Biochemist: Which surface of the target does this nanobody cover? The target is the UPF0102 protein FHS30_002326 from Simiduia.

Its sequence is: MGAKRGDEAEALAEAYLCQQGLTVLTRNFRVRGGEIDLVMDHQGTTVFVEVRLRANRRFASPLESVTASKQQKLQHAAQHYLAQFTQRQHTPCRFDVIAFADLAQQPEWLQAAFN

The starting nanobody is: QVQLVESGGGLVQAGGSLRLSCAASGRHARALDMGWFRQAPGKEREIVGAITPFGDKTYYADSVRGRVTISRDYAQNTVYLQMNSLKPEDTAVYYCAAGKKPGSELGIRPEDYDYWGQGTQVTVSS

Structural biologist: It covers a helix face from target Asp7 to Gln19, along with target Phe100 on a strand and the loop running on to Pro107. The structures and all shifts in binding are computed, not measured. Numbering is sequential along each chain, with no antibody scheme.

Biochemist: Take the best design so far as the reference, beginning with this one. What does H28Y do?

Structural biologist: His28, in CDR1, rests against target Asp7 and Ala11. The variant is a far poorer predicted binder. It has no reliable placement on the target, perhaps because the larger ring cannot fit against the helix.

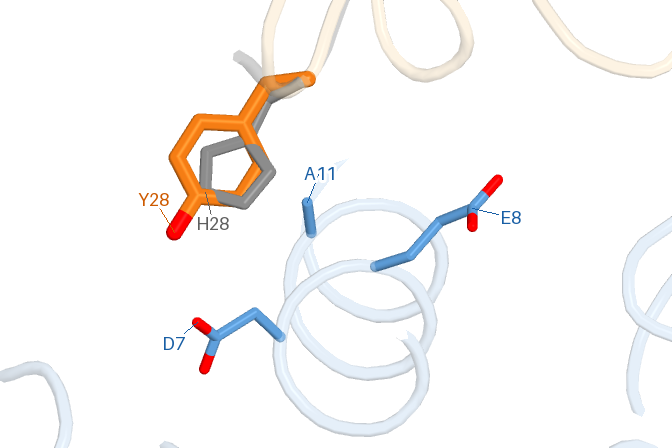
H28Y near target Asp7, Glu8 and Ala11, with the old side chain gray, the new one orange and target residues blue. Each close-up shows one of several predicted models, with close polar atoms joined by dashes; a bond that most other predictions lack is treated as absent in the text.

Biochemist: And R30N+K100Q?

Structural biologist: Arg30 in CDR1 grazes target Glu8, Leu12, Leu103 and Ala104, while Lys100 in CDR3 hydrogen-bonds to target Gln19. The calculation strongly disfavors the pair. No convincing complex emerges, and neither mutation can be blamed separately.

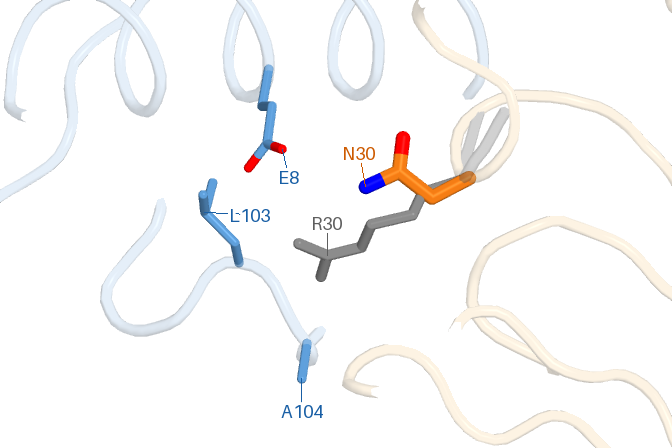
R30N beside target Glu8, Leu103 and Ala104.

Biochemist: What about S104V?

Structural biologist: Ser104 in CDR3 lies against target Gln19 and makes a backbone hydrogen bond to it. Valine gives a better predicted binder, which becomes the reference. The backbone bond survives, while binder Lys100 loses its bond to target Gln19, so the contacts don't explain the gain.

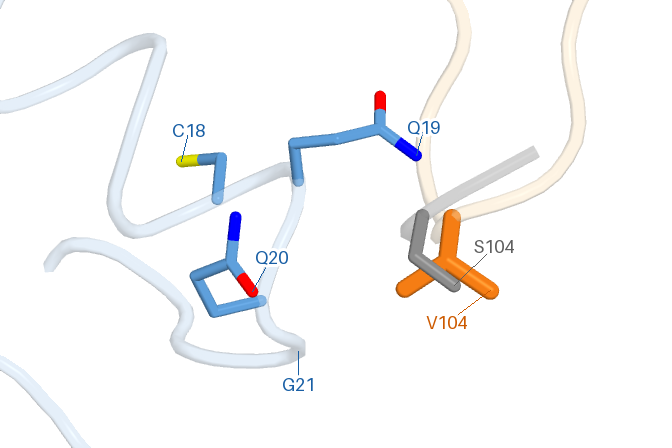
S104V with target Cys18 through Gly21.

Biochemist: How does F54W fare?

Structural biologist: Phe54 in CDR2 sits between helix and loop, among target Leu12, Tyr16, Phe100 and Gln105 through Pro107. On this reference, tryptophan is strongly disfavored by the calculation. It keeps those contacts and adds a hydrogen bond to the target Leu12 backbone. Binder Pro53 meets target Ala15, and binder Lys101 approaches target Arg27, so charge repulsion away from the ring may be the cost.

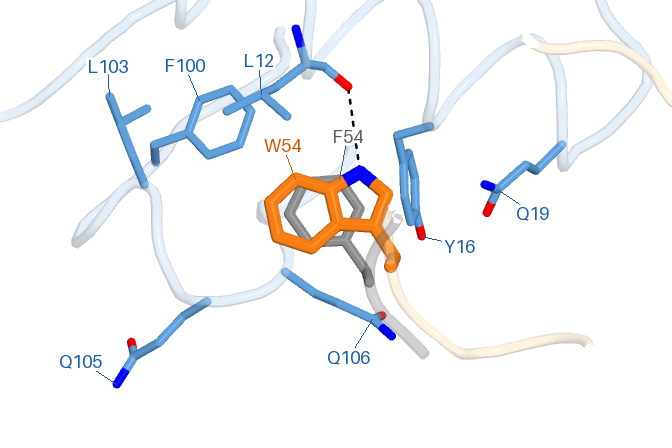
F54W among target Leu12, Tyr16, Phe100, Gln105 and Gln106.

Biochemist: What happens with R30L?

Structural biologist: In the current reference, binder Arg30 leans on target Leu12 and hydrogen-bonds to the target Leu103 backbone. Leucine makes a much poorer predicted binder. Its docking is uncertain, plausibly because a hydrocarbon side chain cannot supply that bond.

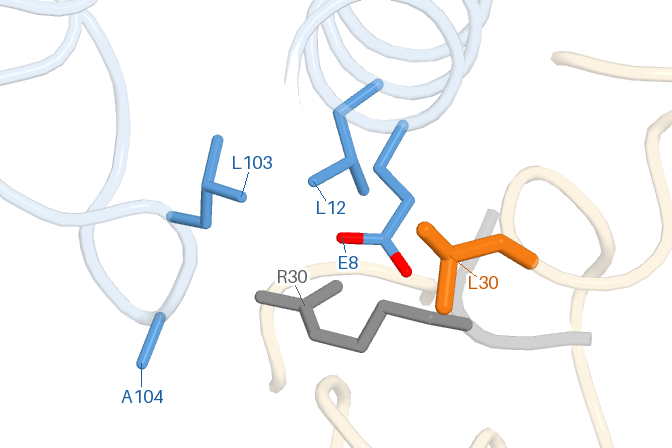
R30L near target Glu8, Leu12, Leu103 and Ala104.

Biochemist: And G103Y in CDR3?

Structural biologist: Binder Gly103 only brushes target Cys18. The calculation disfavors the change. Although binder Val104 now rests on target Gln19, the tyrosine finds no lasting partner, and it may restrict a loop shape that glycine allows.

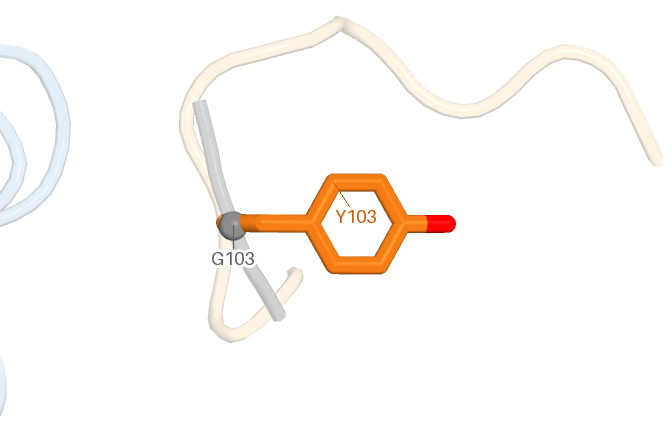
G103Y, with no target residue near enough to be drawn.

Biochemist: What comes of R30F+P53R?

Structural biologist: Binder Arg30 contacts target Leu12 and Leu103, and Pro53 in CDR2 just reaches target Ala15. This is a far poorer predicted binder, with no dependable pose. Losing the arginine's hydrogen bond or the proline's rigidity could be responsible.

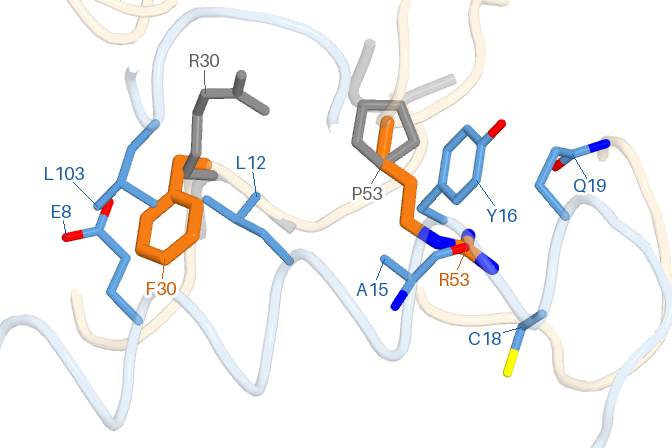
R30F+P53R laid onto the earlier design's pose, near target Leu12, Ala15 and Leu103.

Biochemist: What does V104K do?

Structural biologist: Binder Val104 has the backbone hydrogen bond to target Gln19. Predicted binding is essentially unchanged, so the reference stays. Lysine keeps the bond and reaches target Gly21, apparently adding little.

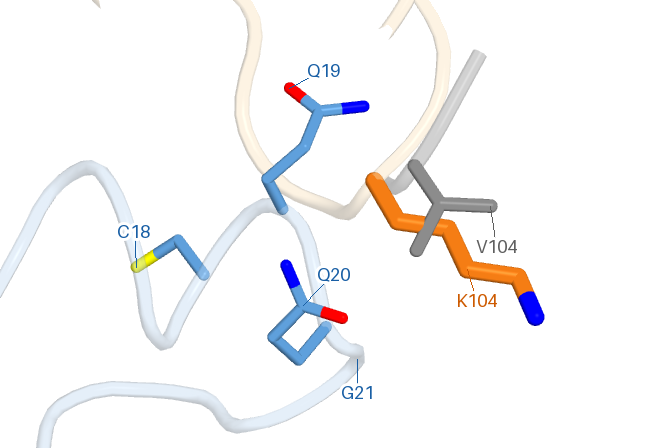
V104K alongside target Cys18 through Gly21.

Biochemist: And P102K+V104K?

Structural biologist: Pro102 in CDR3 has no persistent target contact, and binder Val104 has that same backbone bond. The calculation favors the pair, and both enter the reference. Binder Lys104 keeps the bond and lies on target Gln20 and Gly21. Binder Lys101 now touches and hydrogen-bonds to target Gln19, which binder Thr52 leaves. Since V104K alone is neutral, P102K seems to matter, at least in this pairing. Lys102 has no regular target partner either, so removing proline may let CDR3 settle differently.

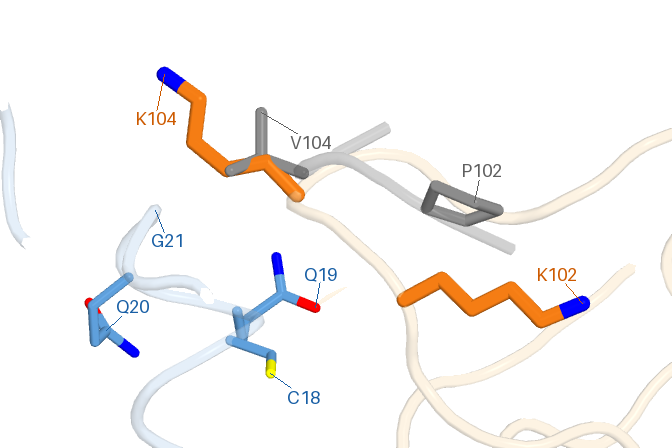
P102K+V104K with target Cys18 through Gly21.

Biochemist: How about F54L?

Structural biologist: Binder Phe54 now nestles against target Leu12, Phe100 and Gln105 through Pro107. The variant is a much poorer predicted binder. Leucine touches only target Ala104 and Gln106, and binder Asp56 bonds to target Gln19 in place of binder Lys101 and Lys104. The smaller side chain probably underfills the pocket.

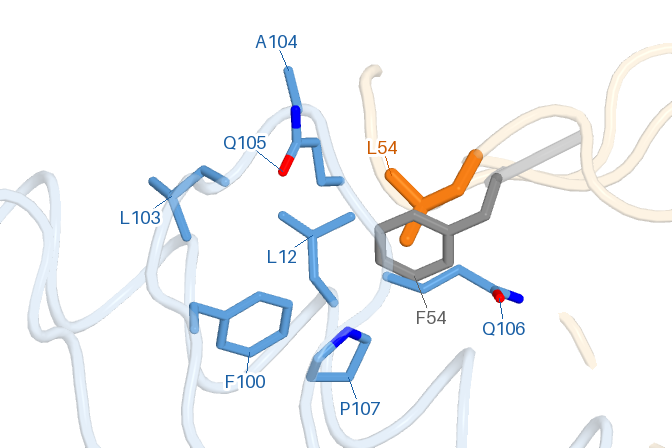
F54L amid target Leu12, Phe100 and Leu103 through Pro107.

Biochemist: What of A31G+K104S?

Structural biologist: Ala31 in CDR1 sits on target Ala11 and Leu12, and binder Lys104 spans target Gln19 to Gly21. Together the mutations are heavily disfavored by the calculation, leaving no clear binding mode. Both trim away contact surface, but their effects can't be separated.

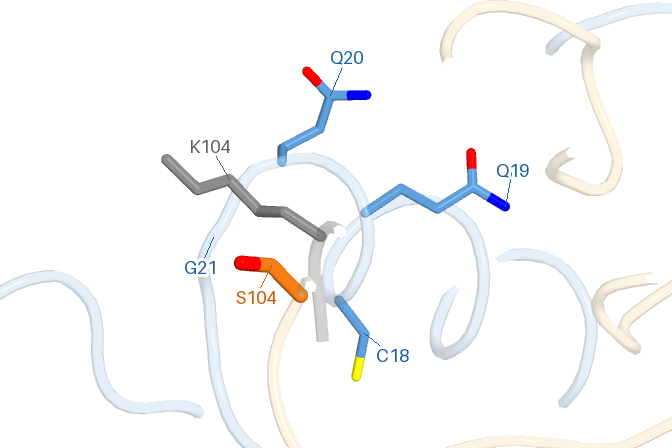
K104S next to target Cys18 through Gly21.

Biochemist: And F54S?

Structural biologist: The binder's phenylalanine occupies the pocket lined by target Leu12, Phe100 and the loop. Serine yields a far poorer predicted binder that cannot be placed reliably. A small polar group presumably leaves those hydrophobic walls uncovered.

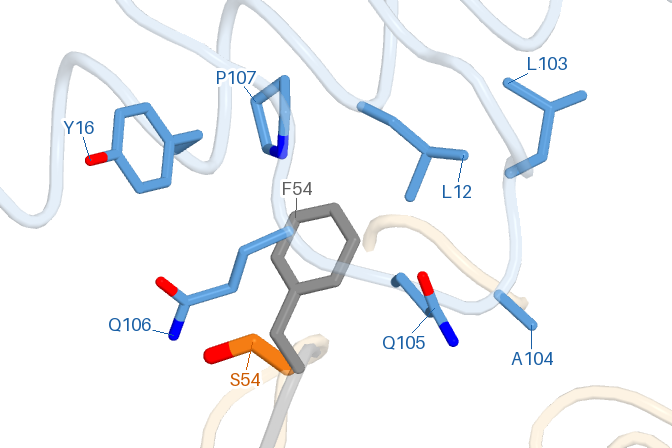
F54S laid onto the earlier design's pose, near target Leu12, Tyr16 and Leu103 through Pro107.

Biochemist: Where does R30S+D56E land?

Structural biologist: Binder Arg30 engages target Leu12 and the Leu103 backbone, while Asp56 in CDR2 touches target Gln106. The calculation disfavors this variant. Ser30 hydrogen-bonds to target Glu8 instead, and Glu56 only skims target Tyr16, Gln19 and Gln106. Either mutation might loosen the hold on the target loop.

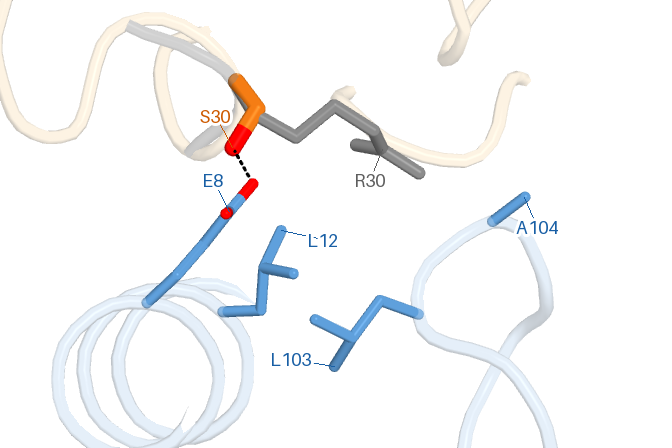
R30S beside target Glu8, Leu12, Leu103 and Ala104.

Biochemist: What does F54W do on the present reference?

Structural biologist: Binder Phe54 still contacts target Leu12, Phe100 and Gln105 through Pro107. Here tryptophan gives a better predicted binder and is carried forward. It adds target Tyr16 and Ala104 to those contacts and hydrogen-bonds to the backbone of target Leu103 and Gln105. Binder Asp56 takes over bonding to target Gln19 from binder Lys101 and Lys104. This variant differs from the earlier tryptophan one only by P102K+V104K, so the altered CDR3 may let the larger ring seat well without bringing binder Lys101 up to target Arg27.

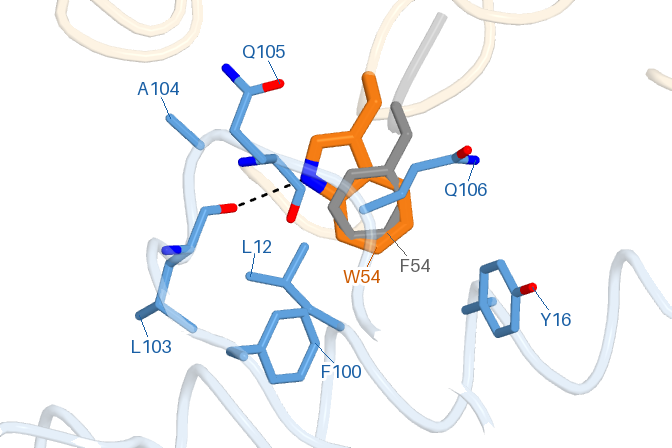
F54W among target Leu12, Tyr16, Phe100 and Leu103 through Gln106.

Biochemist: And R27F in the binder?

Structural biologist: That CDR1 arginine forms a salt bridge with target Asp7. The calculation strongly disfavors phenylalanine and finds no trustworthy pose. A neutral ring cannot pair with the carboxylate, so this end of the interface probably loses an anchor.

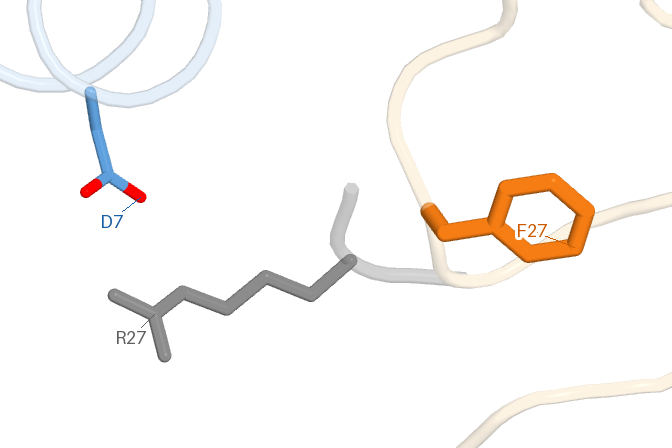
R27F laid onto the earlier design's pose, beside target Asp7.

Biochemist: What about D56V?

Structural biologist: Binder Asp56 hydrogen-bonds to target Gln19 and Gln106, linking helix and loop. With valine, the design is a poorer predicted binder. Val56 merely rests on target Gln106, and binder Trp54 loses its bond to target Gln105. Binder Lys101 and Lys104 regain their bonds to target Gln19, but apparently these don't make up for the polar link.

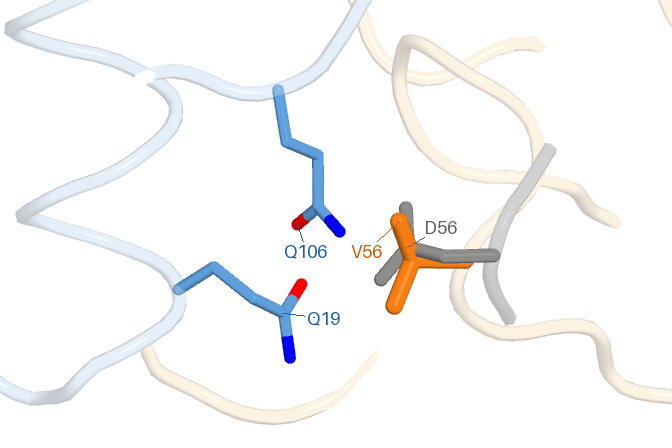
D56V with target Gln19 and Gln106.

Biochemist: How does W54N turn out?

Structural biologist: Binder Trp54 fills the pocket by target Leu12, Tyr16 and Phe100 and bonds to the loop backbone. Asparagine is sharply disfavored by the calculation, and the complex is poorly defined. Its amide can form hydrogen bonds, which suggests that these cannot replace a broad aromatic surface.

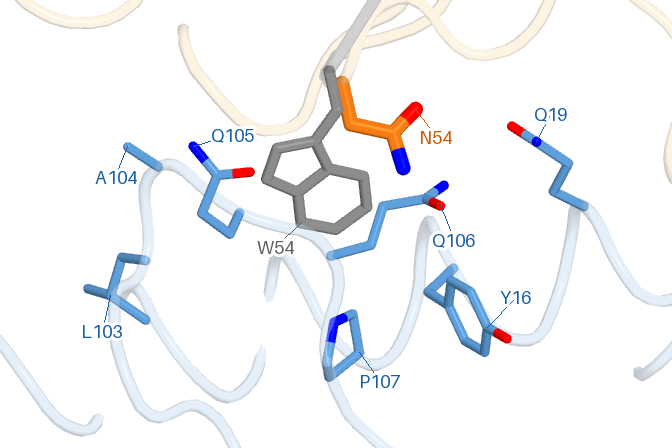
W54N laid onto the earlier design's pose, near target Tyr16, Gln19 and Leu103 through Pro107.

Biochemist: And D56N+K101L?

Structural biologist: Binder Asp56 bonds to target Gln19 and Gln106, and Lys101 in CDR3 lies along target Cys18 and Gln19. The result is a poorer predicted binder. Both replacements keep those contacts, Asn56 also presses against target Gln106, and binder Thr52 returns to target Gln19. The contacts don't account for the loss, though each mutation removes a charge.

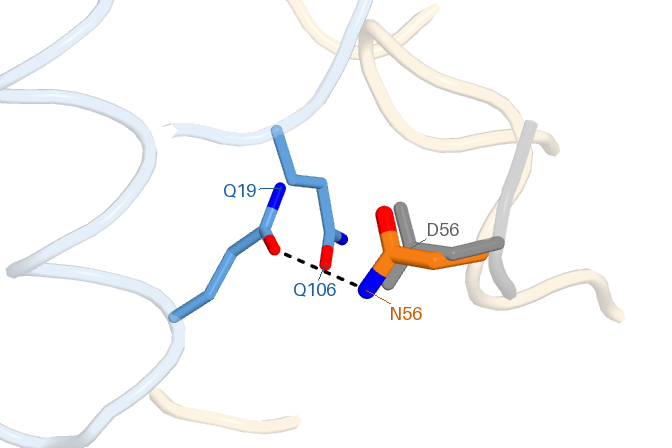
D56N near target Gln19 and Gln106.

Biochemist: Which design is best overall?

Structural biologist: The one carrying F54W+P102K+S104K, a far better predicted binder than the start, with a confidently modelled interface.

Its sequence is: QVQLVESGGGLVQAGGSLRLSCAASGRHARALDMGWFRQAPGKEREIVGAITPWGDKTYYADSVRGRVTISRDYAQNTVYLQMNSLKPEDTAVYYCAAGKKKGKELGIRPEDYDYWGQGTQVTVSS

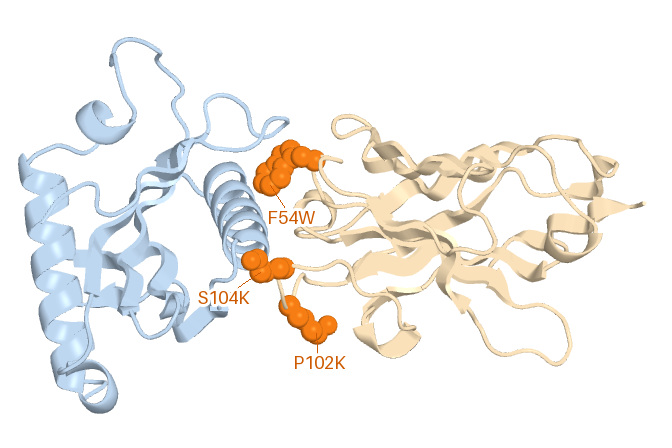
The whole final complex, with the target pale blue, the binder pale orange and the side chains of F54W+P102K+S104K as orange spheres.

Biochemist: So what does this target want from a binder?

Structural biologist: The predictions favor a large aromatic residue at binder position 54, filling the pocket between the target's helix and loop. Tryptophan beats phenylalanine only in the variant with Lys102 and Lys104 in CDR3, so a mutation rejected in one setting can deserve another look. Nearby, they favor binder Asp56 bridging target Gln19 and Gln106.

In CDR1, they favor keeping Arg27 for target Asp7, His28 against the helix and Arg30 by the target loop, with Ala31 covering target Ala11 and Leu12. In CDR3, the preferred design lays Lys101 and Lys104 over target Cys18 to Gly21. They argue against leucine or small polar residues at binder position 54, hydrophobic replacements at 27, 30 or 56, and tyrosine at 28 or 103.